Design review of a nanobody against a Methanosphaera helix-turn-helix regulator

The binder covers a mostly helical surface, with adjoining loops, on a helix-turn-helix transcriptional regulator from an unclassified Methanosphaera. Aliphatic and aromatic side chains lie there among charged ones. All structures are modeled, so read every binding effect as a prediction, not a measurement.

Target sequence: MKRDDEIFENWGGPDCPIDATLELIGRKWVIAIIRDMFLGCKHFNEFKKNKRNLSNSVLSDTLKFMEEQGLIEKKVSDNNSRHNTEYYLTEKAKKLNVIIYDMLLYGLDVLNCDYDKIDDFQNRMKKGYGELLKIE

Starting nanobody: QVQLVESGGGLVQPGGSLRLSCAASRSFSEFSMPGWYRQAPGKERESVASHLEDISPDYADSVKGRFTISRDNAKNTVYLQMNSLKPEDTAVYYCTTVDLQTFRFSWGQGTQVTVSS

In silico complex, binder last:
């Protein structure tokens, strides 16, 4: 049977929307890389920063997975610079911004994460992240 | 890990101006939110200003309209322009930065600003 049946478009994941989302973003590092791309990262070496347990091979595989899933696009320079590869969020991935912001809120408000706590600062962190993630 | 060095503090008359500078030991990134805190004698430390690249700066109400934070990424430096200074602005001013990726803070040693006749 040919692929020409449009009905096969939903075979990319489980029927439960939460489970389908988890198959997309539940792989280690995917959300962390998307966060970093919202913050302005677009190069392989930038994604490695501050991720001590992230090897080059795992990062390469993760970026390949994200590209295959339509989360990122790779752009390569045509000037014969084979080291000038940039990665950009797709419109599909940009819609994860609200999930990332809610993860920030949960970490700040519930998990009491191990960061330098300055009480008058948390609201400014929420504002700053909201603007970088383009939360309306 | 980031070292911050403040300069530009001193004694100034009311109504005067000072410009504080803060040199960082490494480049500010898009994730850096440099800022200024101050601590007056007998008071708790308070936030004065903070700045994200490409985003409007945020200021304490007591300094809005008088203080301006800015940054020069080529020089790894952040500035605090303080105009119309008042005696209540007398404090030790600390340069800070936080990395929005790691949530780690760095503090300078502080520079004294004294507003007095």

Numbering runs sequentially along each chain, without an antibody scheme. Residues belong to the binder unless marked as the target's. The baseline is the best design so far.

1. Modeling suggests that changing leucine 100 to lysine, glutamine 101 to glycine and phenylalanine 103 to tyrosine costs affinity. In the baseline's CDR3 loop, Leu100 and Phe103 lie against target Met125 and Tyr129, while Gln101 hydrogen-bonds to target Asp36 and Asn50. The candidate has no reliable pose, but added polarity probably suits that hydrophobic patch poorly.

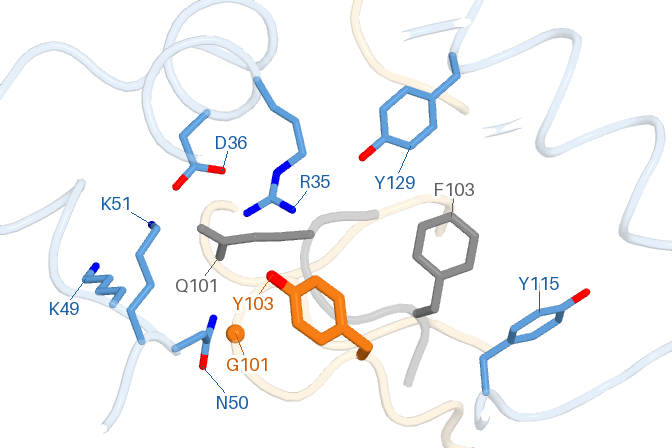
Phenylalanine 103 to tyrosine and glutamine 101 to glycine, overlaid on the baseline pose near target Asn50 and Tyr129, with old side chains gray, new ones orange and target residues blue. Dashes in these pictures mark polar contacts in a single prediction; a bond that most other predictions lack is treated as absent in the text.

2. After isoleucine 55 to leucine and glutamine 101 to glycine, the modeled interface is plausibly less stable. Ile55, in CDR2, rests on target Glu131 and Leu132. Glycine cannot supply the side-chain hydrogen bonds of Gln101 and may loosen CDR3, though no dependable pose shows which substitution matters.

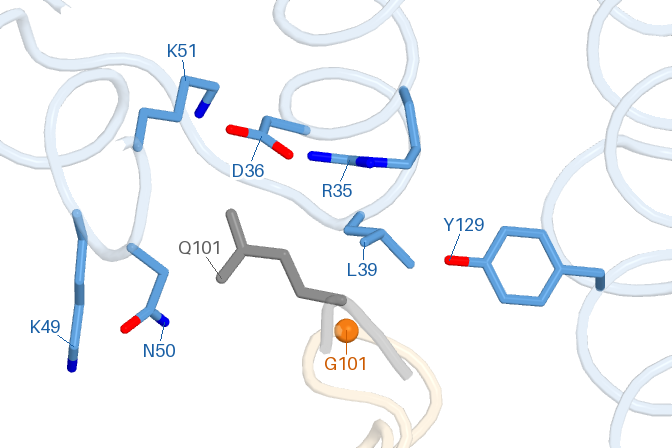
Glutamine 101 to glycine, near target Asp36 and Asn50.

3. For leucine 100 to lysine and phenylalanine 105 to glutamine, the predicted verdict is strongly destabilizing for binding. Phe105, in CDR3, covers target Asp116, Ile118 and Phe121. The candidate's placement is uncertain, but making both side chains polar likely sacrifices hydrophobic burial.

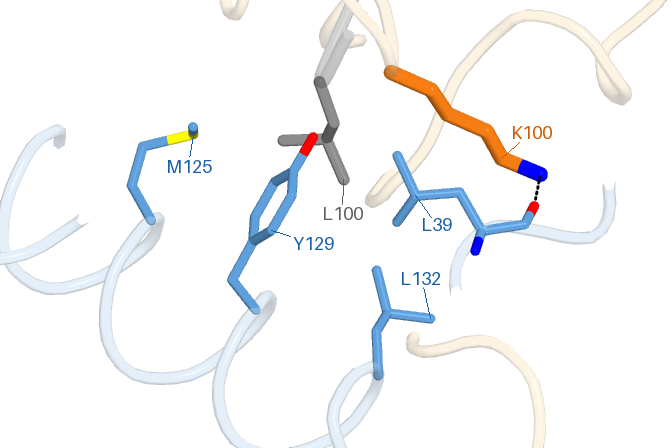
Leucine 100 to lysine, near target Met125 and Tyr129.

4. Phenylalanine 31 to lysine, tyrosine 59 to tryptophan and leucine 100 to asparagine are flagged for a large predicted affinity loss. Phe31, in CDR1, touches target Leu39 and Cys41, whereas Tyr59, in CDR2, has no lasting contact. No trustworthy pose emerges; lost nonpolar packing at 31 and 100 is a reasonable guess.

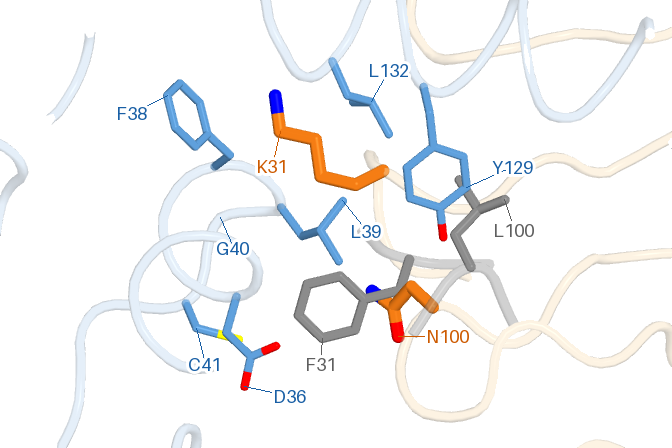
Leucine 100 to asparagine and phenylalanine 31 to lysine, near target Leu39, Cys41 and Tyr129.

5. With leucine 100 to lysine and glutamine 101 to arginine, computed binding is much weaker. Arginine could in principle pair with target Asp36, but the model finds no settled arrangement. Burying lysine where Leu100 meets target Met125 and Tyr129 may cost too much.

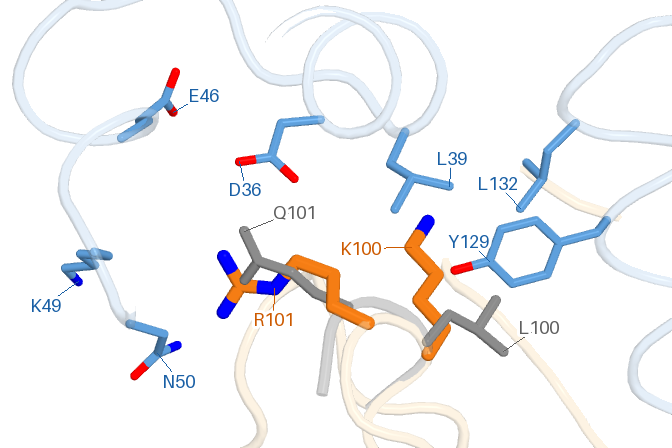
Glutamine 101 to arginine and leucine 100 to lysine, near target Asp36 and Tyr129.

6. The model says leucine 100 to glycine, phenylalanine 103 to tyrosine and phenylalanine 105 to leucine greatly weaken the interface. The candidate cannot be placed reliably. No charge is added, so the likely costs are reduced packing and a new hydroxyl where Phe103 meets target Leu104 and Met125.

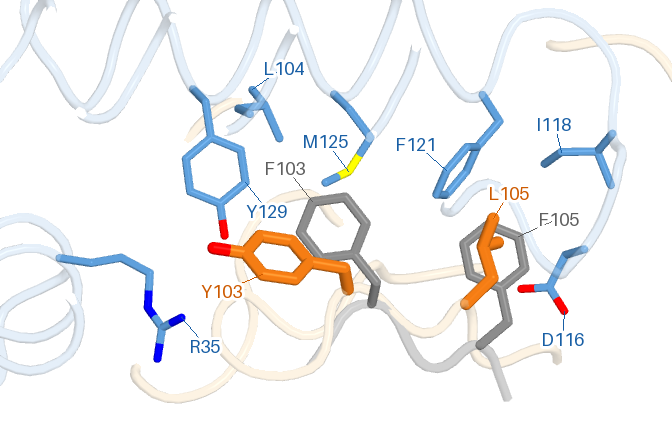
Phenylalanine 103 to tyrosine and phenylalanine 105 to leucine, near target Phe121 and Met125.

7. Modeling suggests that, with leucine 100 to phenylalanine and phenylalanine 105 to methionine, the binder gains affinity. Phe100 keeps leucine's packing and its backbone hydrogen bond to target Tyr129, and also reaches target Leu39, Gly128 and Leu132. Met105 preserves the contacts of Phe105. The ring at 100 may fill the patch better, although neither substitution is tested alone. Both enter the baseline.

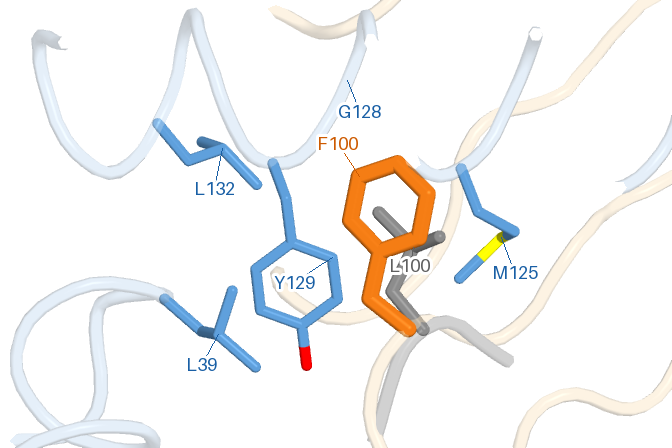
Leucine 100 to phenylalanine, near target Leu39, Tyr129 and Leu132.

8. After phenylalanine 100 to lysine and glutamine 101 to glycine, the modeled interface is plausibly far less stable. The binder shifts, Lys100 retains only target Leu39, and Gly101 merely grazes target Arg35 and Asn50. Phe31 also loses its packing, suggesting that these CDR3 residues help position the neighboring loop.

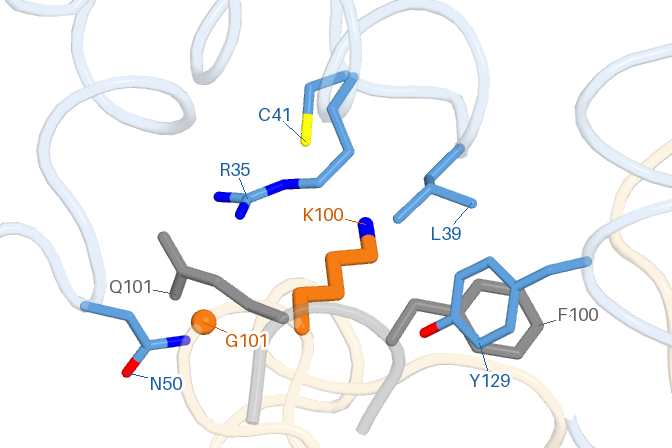
Phenylalanine 100 to lysine and glutamine 101 to glycine, with the old binder overlaid on the new pose, near target Leu39 and Asn50.

9. For phenylalanine 31 to proline and proline 57 to isoleucine, the predicted verdict is stabilizing for binding. Pro31 keeps target Leu39 and trades target Cys41 for Leu132. Position 57, in CDR2, has no persistent contact before or after, but nearby Leu52 and Ser56 now engage target Glu131. Proline restricts the backbone, so either substitution could reshape its loop. Both carry forward.

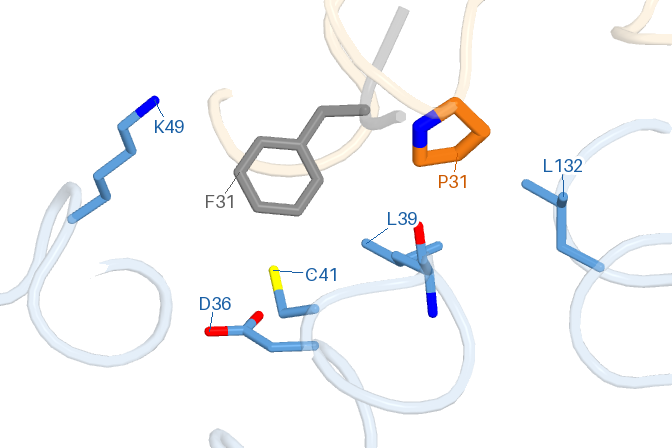
Phenylalanine 31 to proline, near target Leu39, Cys41 and Leu132.

10. Aspartate 54 to tyrosine and valine 98 to phenylalanine are flagged for a predicted affinity loss. Neither residue at CDR2 position 54 steadily touches the target, and Phe98, in CDR3, meets target Phe121 and Met125 just as valine does. Phe100 and Phe103 lose some packing, and Arg104 loses its salt bridge to target Asp116, perhaps because CDR3 rearranges. The baseline stands.

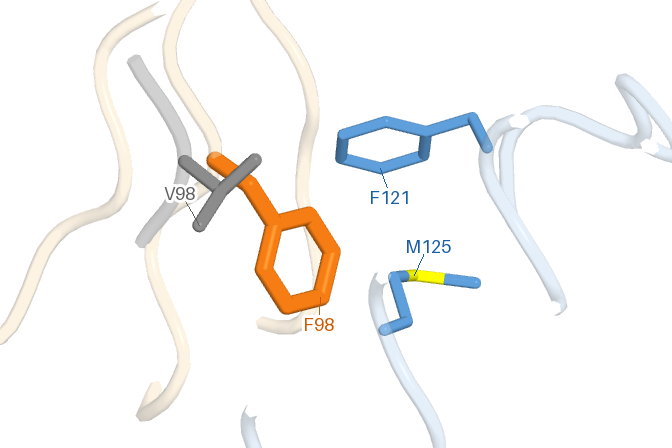
Valine 98 to phenylalanine, near target Phe121 and Met125.

11. With methionine 33 to tyrosine, valine 98 to phenylalanine and glutamine 101 to leucine, computed binding is tighter. Tyr33, in CDR1, lies on target Arg124 as methionine does, hydrogen-bonds to its backbone and adds target Gly128. Phe98 now extends to target Tyr129. Leu101 lies against target Asp36, Leu39 and Cys41, with a backbone hydrogen bond to target Asn50, so it appears to add nonpolar burial while keeping a polar link. Phe98 also occurs in candidate 10, so its value may depend on its neighbors. All three join the baseline.

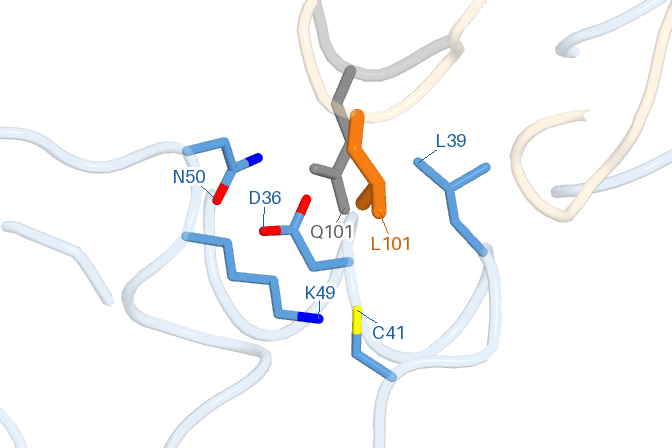
Glutamine 101 to leucine, near target Asp36, Leu39 and Cys41.

12. The model says tyrosine 33 to aspartate, aspartate 58 to tryptophan and threonine 96 to leucine weaken the interface. Asp33 forms a salt bridge with target Arg124, and Trp58, in CDR2, makes fuller contact with target Lys127. However, Leu96, at the base of CDR3, replaces a hydrogen bond to that arginine with packing, and framework Ser47 and Ala49 lose their bonds to it. The new charge pair apparently cannot replace this network.

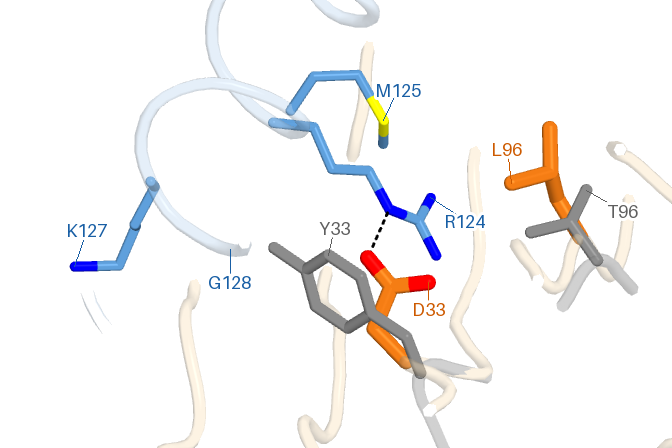
Tyrosine 33 to aspartate and threonine 96 to leucine, near target Arg124.

13. Modeling suggests that proline 31 to phenylalanine, serine 32 to leucine and isoleucine 55 to leucine sharply reduce affinity. In the baseline, Pro31 touches target Leu39 and Leu132, Ile55 touches target Glu131, and Ser32 has no stable partner. No credible pose results, and since earlier baselines accommodate Phe31, the contacts leave the cause open.

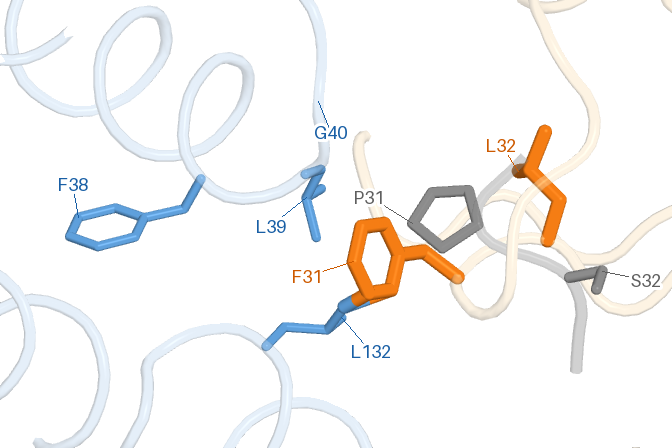
Proline 31 to phenylalanine and serine 32 to leucine, near target Leu39 and Leu132.

14. After tyrosine 33 to leucine and leucine 101 to proline, the modeled interface is plausibly much less stable. Leu33 still touches target Arg124 but lacks tyrosine's hydrogen bond, and Tyr37, Ala49 and Thr96 lose their interactions with that arginine. Pro101 only brushes target Leu39 and Asn50; its rigid ring and missing amide hydrogen may explain the lost packing and backbone bond.

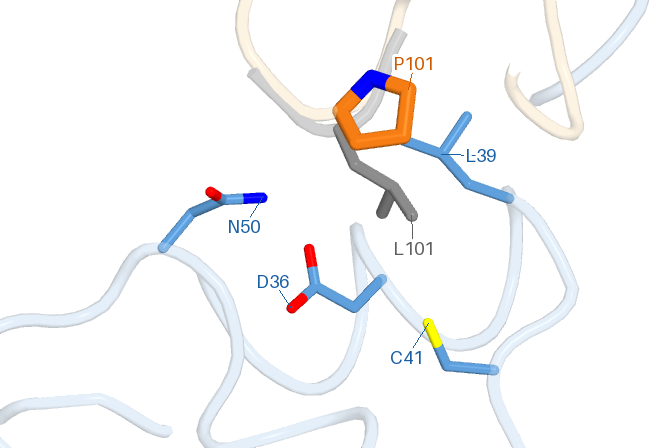
Leucine 101 to proline, near target Leu39 and Asn50.

15. For phenylalanine 100 to histidine and leucine 101 to arginine, the predicted verdict is strongly destabilizing for binding. Both baseline residues cover target Leu39, and the candidate has no well-defined pose. A smaller, polar ring beside a positive charge probably matches this nonpolar surface poorly.

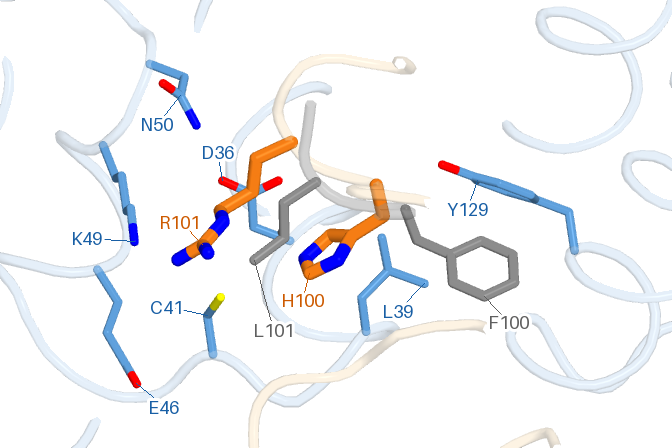
Phenylalanine 100 to histidine and leucine 101 to arginine, near target Leu39 and Tyr129.

16. Tyrosine 33 to arginine and leucine 101 to phenylalanine are flagged for a large predicted drop in affinity. Arg33 leaves target Arg124 for a salt bridge with target Glu131, possibly repelled by the like charge. Phe101 keeps leucine's packing partners but loses the backbone bond to target Asn50. Framework Tyr37 also parts from target Ile118 and Arg124.

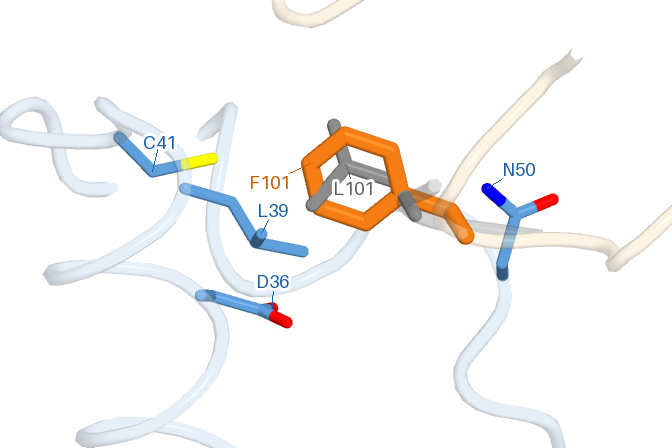
Leucine 101 to phenylalanine, near target Leu39, Cys41 and Asn50.

17. With tyrosine 33 to threonine, serine 50 to glycine and phenylalanine 103 to leucine, computed binding is far weaker. Thr33 no longer holds target Arg124, and Gly50, in CDR2, loses serine's faint contact with it. Leu103 keeps target Met125 but gives up target Asp114, Phe121 and Tyr129. The binder shifts, perhaps because the smaller side chains leave space unfilled.

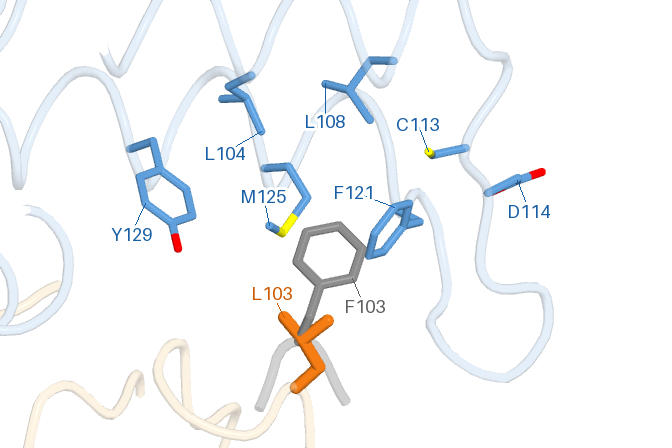
Phenylalanine 103 to leucine, near target Phe121, Met125 and Tyr129.

The best design is candidate 11, which includes the substitutions from candidates 7 and 9. Its interface is modeled with confidence, and it is predicted to bind far better than the starting nanobody.

Final sequence: QVQLVESGGGLVQPGGSLRLSCAASRSFSEPSYPGWYRQAPGKERESVASHLEDISIDYADSVKGRFTISRDNAKNTVYLQMNSLKPEDTAVYYCTTFDFLTFRMSWGQGTQVTVSS

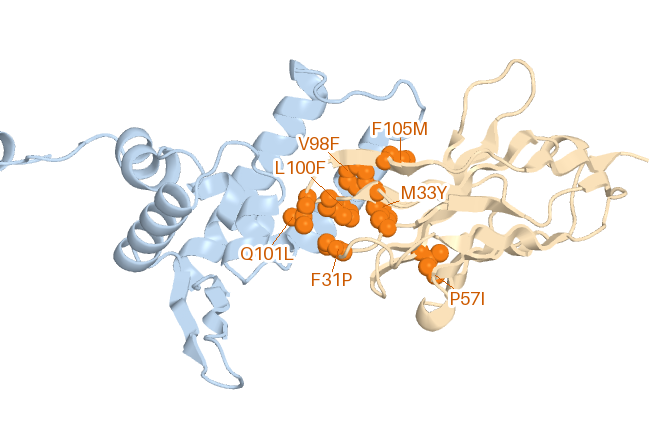
The final complex, with the target pale blue, the binder pale orange and side chains that differ from the start as orange spheres.

The predictions favor a hydrophobic CDR3. Phenylalanines at 98, 100 and 103 together cover target Phe121, Met125, Tyr129 and Leu132, and methionine suffices at 105. Leucine suits 101, where it covers target Leu39 and Cys41 while allowing a backbone bond to target Asn50. Compact Pro31 and aliphatic Leu52 and Ile55 extend the interface around target Glu131 and Leu132, and framework Tyr37 and Trp107 cover target Ile118.

Around target Arg124, the models prefer an aromatic, hydrogen-bonding Tyr33, supported by bonds from Ser47, Ala49 and Thr96. They disfavor candidates with polar residues or glycine at 100, with glycine, proline, arginine or phenylalanine at 101, or with tyrosine or leucine at 103, as well as those that trade Tyr33 for a salt bridge. Every candidate combines substitutions, so these single-position preferences remain inferences.